The target is glutaredoxin from Sedimenticola, possibly a single domain of the protein.

Target sequence: MQIELFSSPGCGRCGETAALLEELVLDLDRADIHWRLVDVIEELDYAVALGVLATPAIAIGGRLVHTGAPGRRRLRELIEEAGDG

Starting antibody Fv, numbered sequentially along each chain (H: heavy, L: light, target residues unprefixed): VH: EVQLLESGGGLVQPGGSLRLSCAASGFTFSNYEMNWVRQAPGKGLEWVSSISGYRGTTYYADSLKGRFTISRDNSKNTLYLQMNSLRAEDTAVYYCARQGLLSLYIWGQGTLVTVSS VL: QSVLTQPPSASGTPGQRVTISCTGTSSDVDRYGAVSWYQQLPGTAPKLLIYGNSRRPSGVPNRFSGSKSGTSASLAISGLRSEDFADYYCGTLDIYTQRFVFGGGTRLEIK

Nothing here was measured: every structure and every effect on binding is a computed prediction.

Round 1 changes R to Y at position L:55, in CDR-L2, and the variant ranks worse. The arginine forms salt bridges with E23 and D27, two acids on a target helix, although it also lies near the positive R72. With tyrosine, the complex cannot be modelled reliably. Losing the charge that pairs with those acids is the likely cost, and the starting sequence remains the working design.

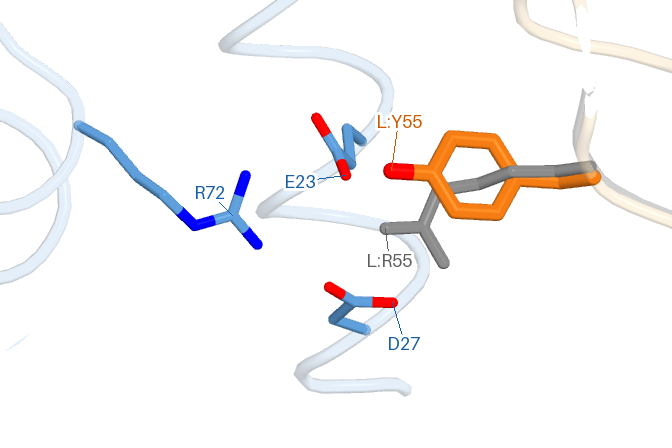
R to Y at L:55, laid onto the earlier design's pose near E23, D27 and R72, with the old side chain gray, the new one orange and target residues blue. In every panel, a dashed line is a polar contact in that particular model; some don't hold up in repeat predictions, and the text doesn't count them.

Round 2 makes two substitutions, A to M at position L:34 and Q to F at position L:98, which together leave the ranking about where it was. Both original residues only graze the target. Methionine in CDR-L1 reaches G15, E16 and A19, and phenylalanine in CDR-L3 lies against L37, V38 and D39. However, L:Y96 loses its contact with C11, backbone hydrogen bond included, which may cancel the added packing. Neither substitution is kept.

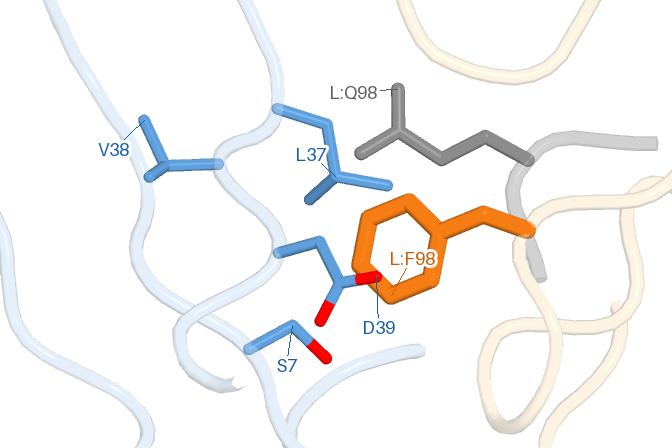
Q to F at L:98, with S7, L37, V38 and D39.

In round 3, Q to N at position L:98 is predicted to be harmful. The glutamine only brushes the strand from L37 to D39, yet shortening it by one carbon leaves no dependable placement for the binder. Such slight contacts do not explain the setback. The working design is unchanged.

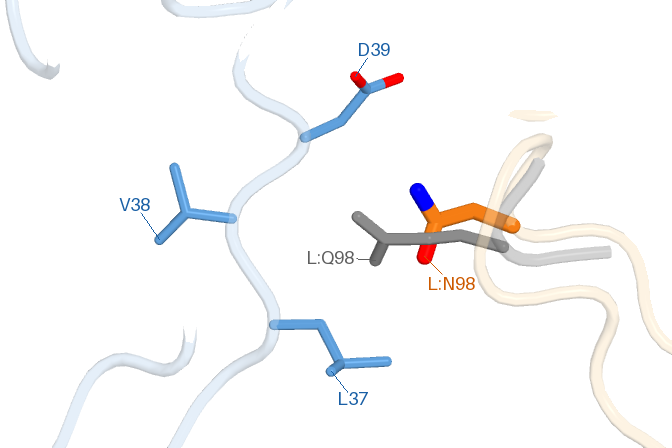
Q to N at L:98, beside L37, V38 and D39.

Round 4 combines I to Q at position L:95 with Y to G at position L:96, and predicted binding is weaker. In CDR-L3, the isoleucine rests against C14, G15 and L37, while the tyrosine covers S8, P9 and C11 and hydrogen bonds to the C11 backbone. The variant's orientation on the target is uncertain. Making one side chain polar and removing the other plausibly strips away nonpolar packing, though the two effects cannot be separated. Both are discarded.

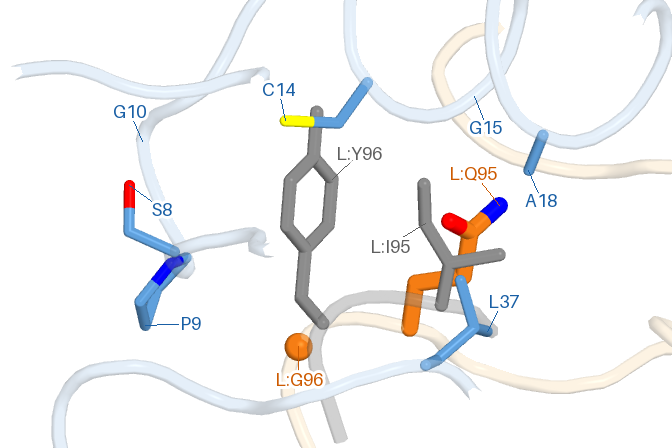
I to Q at L:95 and Y to G at L:96, with S8, P9, G10, C14, G15, A18 and L37.

Round 5 brings S to D at position H:52 and Y to F at position H:54, both in CDR-H2, and the design ranks better. The serine has no lasting contact, whereas aspartate forms a salt bridge with R36 on a target strand. Phenylalanine lies against R36 just as tyrosine does. Nearby, H:T57 gains a hydrogen bond to E43, while H:Y105 loses touch with L26. The new charge pair is an attractive explanation, but this round does not isolate it. Both substitutions enter the working design.

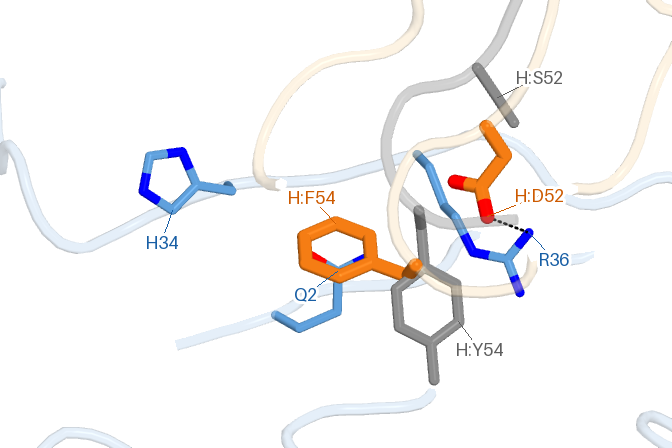
S to D at H:52 and Y to F at H:54, near Q2, H34 and R36.

Round 6, with N to Y at position H:31 and Y to N at position L:96, makes little difference to predicted binding. The new tyrosine in CDR-H1 still touches H34 but lacks the asparagine's hydrogen bond. At L:96, contact with P9, G10 and C11 shrinks to P9 alone, while L:Q98 picks up V38. A large ring at L:96 thus appears dispensable, at least in this combination. The pair is not adopted.

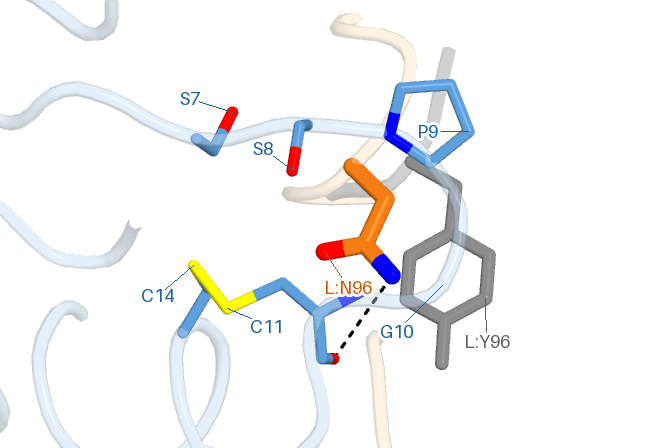
Y to N at L:96, alongside the target segment from S7 to C11 and C14.

With D to A at position L:30 in round 7, the design is predicted to bind better. This CDR-L1 aspartate touches G12 and R13 and shares a backbone hydrogen bond with G15, but its charge sits close to the acidic E16. Alanine retains only the G12 contact. Since fewer contacts give a better result, relief of repulsion from E16 is a reasonable inference. Alanine is carried forward.

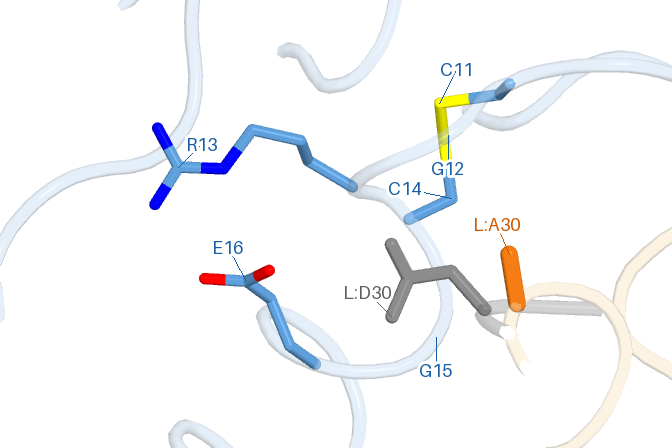
D to A at L:30, facing the target stretch from C11 to E16.

Round 8 pairs N to S at position H:31 with A to D at position L:30, and the result ranks worse. Serine stays against H34 without the hydrogen bond, and the restored aspartate touches G12 as alanine does. The decline fits the preference for an uncharged L:30 in round 7, although no repulsion from E16 is evident this time and the serine could contribute. The working design stays as it is.

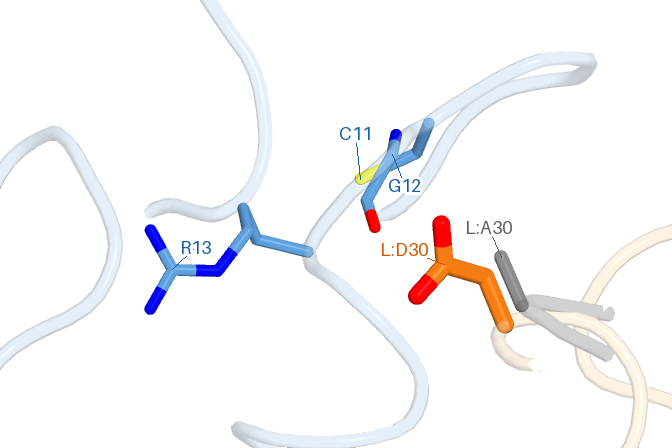
A to D at L:30, next to C11, G12 and R13.

In round 9, L to G at position H:101 and Q to N at position L:98 together strengthen predicted binding. The CDR-H3 leucine contacts A18, E22, W35, R36 and L37, whereas glycine only skims E22 and W35. At L:98, a hydrogen bond to S7 and contact with D39 give way to a hydrogen bond with the L37 backbone, and L:I95 also settles against L37. Asparagine ranks worse in round 3, so its effect seems to depend on its surroundings. Removing the leucine may make room around L37, but neither substitution can be credited alone. Both are kept.

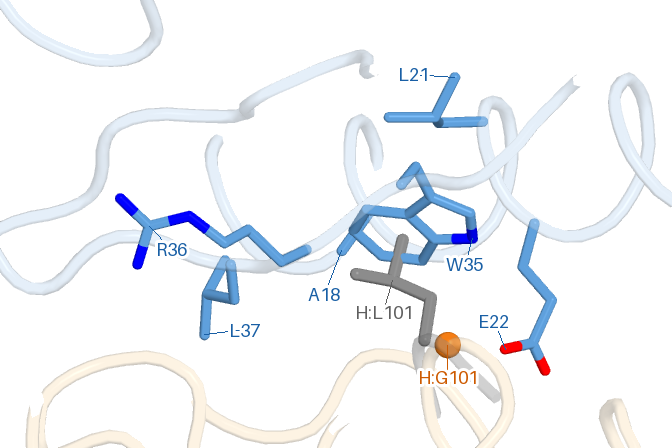
L to G at H:101, with A18, L21, E22, W35, R36 and L37.

Round 10 tries D to V at position H:52, which ranks far worse. Valine cannot form the salt bridge and hardly reaches R36. The neighbouring H:F54 also loses contact with Q2 and E4. Although the aspartate lies near the like-charged E43, its pairing with R36 appears to matter much more, perhaps by holding the whole loop in place. Aspartate stays.

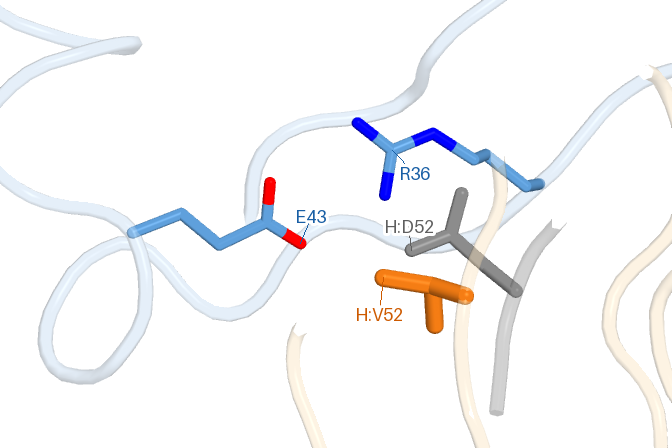
D to V at H:52, near R36 and E43.

Predicted binding weakens in round 11, which makes Y to R at position H:32 and R to T at position L:55. The arginine in CDR-H1 maintains the tyrosine's contact with H34. Threonine, short and neutral, gives up the salt bridge to D27 and finds no consistent partner. That loss echoes round 1, though the new charge at H:32 may also play a part. Neither substitution is retained.

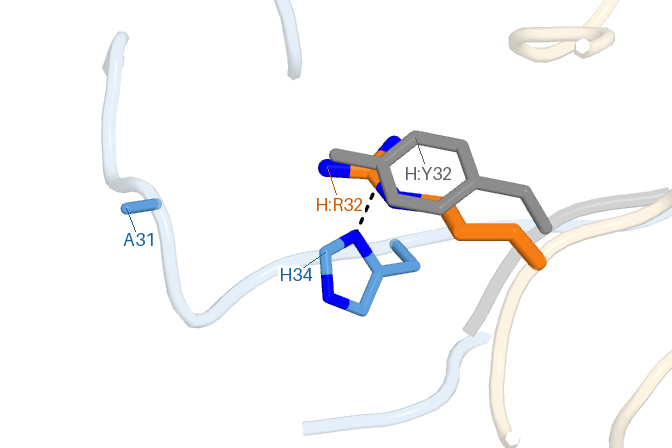
Y to R at H:32, with the target's A31 and H34.

Round 12 changes E to Q at position H:33, and the substitution is predicted to be helpful. The CDR-H1 glutamate lies at the fringe of W35, R36 and L37, and glutamine just grazes R36. Elsewhere, L:A30 gains a backbone hydrogen bond with G15. The local contacts offer no clear explanation, but shedding a charge that has no salt bridge may lower the cost of excluding water from the interface. Glutamine joins the working design.

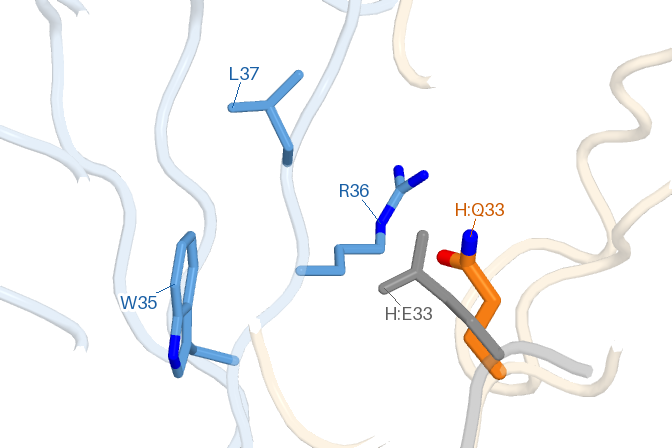
E to Q at H:33, beside W35, R36 and L37.

Round 13 introduces N to S at position H:31 and I to V at position L:95, a pair predicted to be harmless but no improvement. Serine again lacks the hydrogen bond to H34. Valine preserves the backbone hydrogen bond to S7 and the contacts with C14, G15 and L37, losing only A18, which H:L102 now touches. The tolerance of serine here points toward aspartate as the cause in round 8. The working design does not change.

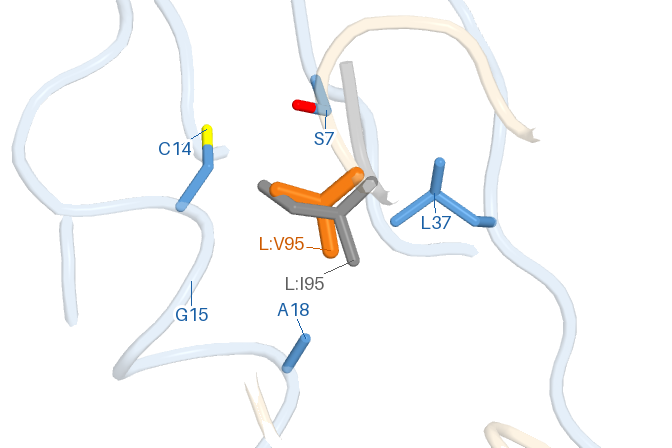
I to V at L:95, among S7, C14, G15, A18 and L37.

In round 14, D to S at position H:52 makes predicted binding much weaker. As with valine, the R36 salt bridge disappears and H:F54 comes away from Q2 and E4. New contacts elsewhere, including a hydrogen bond from H:Y32 to H34, do not compensate. With both a polar and a nonpolar replacement ranking so poorly, the negative charge is probably what counts, which also supports its role in round 5. Aspartate is retained.

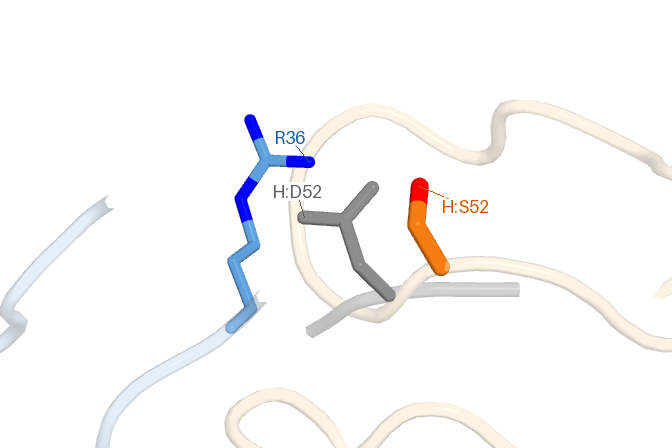
D to S at H:52, opposite R36.

Round 15 couples Y to F at position H:32 with R to Q at position L:55, and the variant is predicted to bind worse. Phenylalanine preserves the contact with H34, but glutamine holds neither the arginine's salt bridge to D27 nor its contact with L26. The missing tyrosine hydroxyl could matter, yet the simpler reading, given rounds 1 and 11, is that this acidic helix favors a positive charge. Both substitutions are dropped.

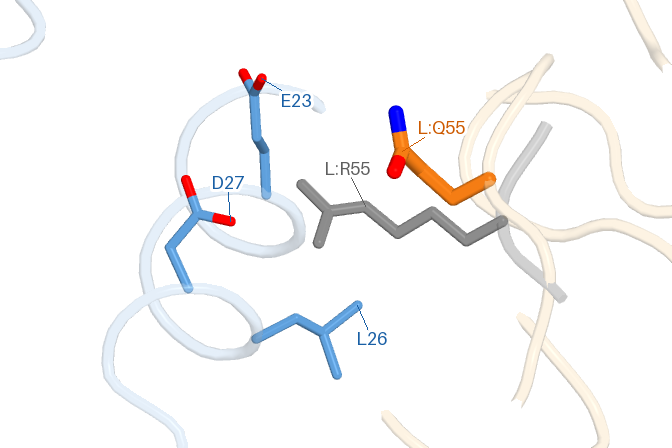
R to Q at L:55, by E23, L26 and D27.

Round 16 makes T to A at position H:57 and G to Y at position L:33, and the design ranks better. Alanine in CDR-H2 gives up a hydrogen bond to E43 while staying against it. The glycine in CDR-L1 is loosely adjacent to G15 and A19, and tyrosine makes no persistent contact. The gains lie elsewhere: H:Y59 meets E43, H:F54 reaches G61 and H:N31 forms a backbone hydrogen bond to Q2, while L:A30 loses its bond to G15 and L:Y96 leaves G10. This suggests a small shift in seating, attributable to neither substitution alone. Both are carried forward.

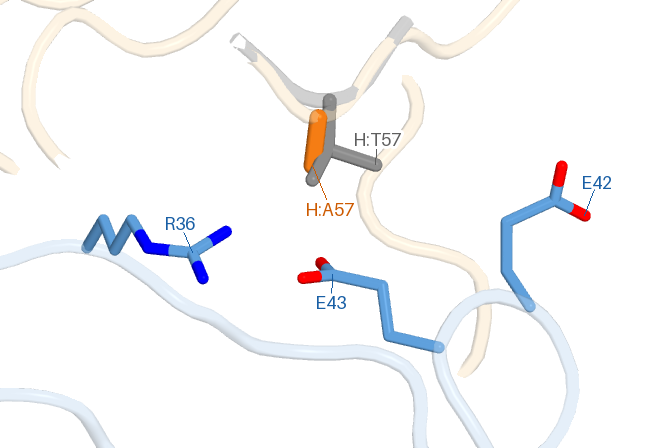
T to A at H:57, near R36, E42 and E43.

After N to A at position H:31 in round 17, the ranking is essentially unchanged. Alanine still touches H34, though the backbone hydrogen bond to Q2 is lost. Together with the tyrosine and serine variants, this suggests that the position asks little of its side chain. The working design keeps asparagine.

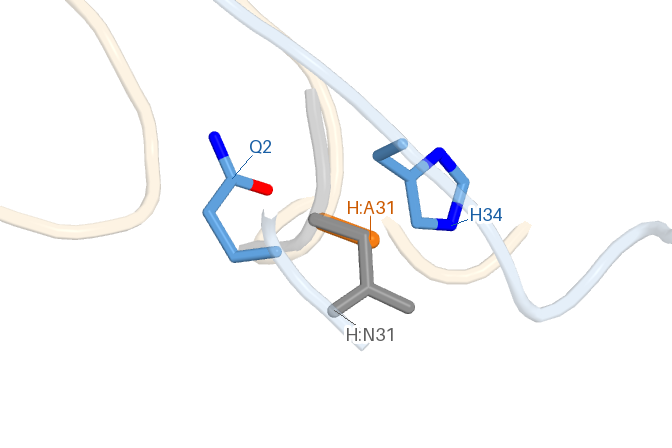
N to A at H:31, with Q2 and H34.

The best design overall is the one from round 16, which ranks far better than the start and has a confidently predicted interface. It carries H:Q33, H:D52, H:F54, H:A57, H:G101, L:A30, L:Y33 and L:N98.

Its sequence: VH: EVQLLESGGGLVQPGGSLRLSCAASGFTFSNYQMNWVRQAPGKGLEWVSSIDGFRGATYYADSLKGRFTISRDNSKNTLYLQMNSLRAEDTAVYYCARQGGLSLYIWGQGTLVTVSS VL: QSVLTQPPSASGTPGQRVTISCTGTSSDVARYYAVSWYQQLPGTAPKLLIYGNSRRPSGVPNRFSGSKSGTSASLAISGLRSEDFADYYCGTLDIYTNRFVFGGGTRLEIK

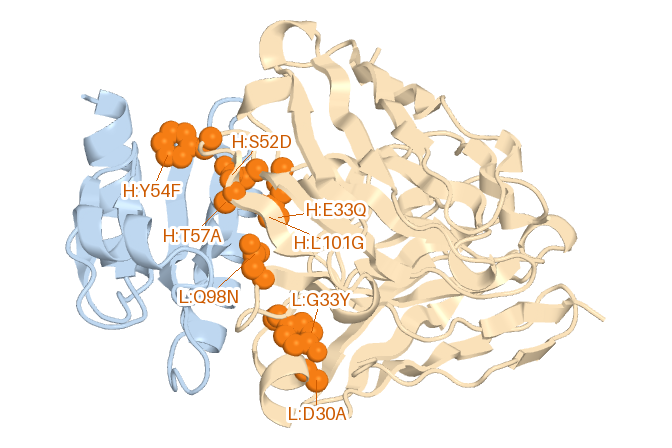
The whole final complex, with the target pale blue, the binder pale orange and side chains that differ from the start as orange spheres.

The predictions favor a binder with two well-placed charges. The clearest preference is for aspartate at H:52, paired with R36, where both neutral replacements rank far worse. The other is for arginine at L:55, facing E23 and D27, since every variant without it ranks worse.

Around these, the modelled interface is shared among nonpolar contacts and hydrogen bonds. L:95 suits a branched nonpolar side chain against C14, G15 and L37, with valine tolerated in the one pairing tried. H:F54 covers Q2, E4, G61 and G62, and L:Y96 meets P9 and C11, though its ring may not be essential. Asparagine at L:98 bonds to the L37 backbone, but is favored only in the later setting that includes glycine at H:101. H:Y59 against D39, E42 and E43, H:L102 against E22 and W35, L:Y32 against G15 and E16, and L:Y51 against L26 also line the interface, but are untested by substitution. H:31 appears permissive.

The predictions argue against acids at L:30, near E16, and at H:33, where alanine and glutamine respectively rank better. They also disfavor giving up the nonpolar side chains at L:95 and L:96 together. Extra bulk brings no assured gain: larger residues at L:34 and L:98 add contact without improving the ranking, while several favored variants carry smaller side chains.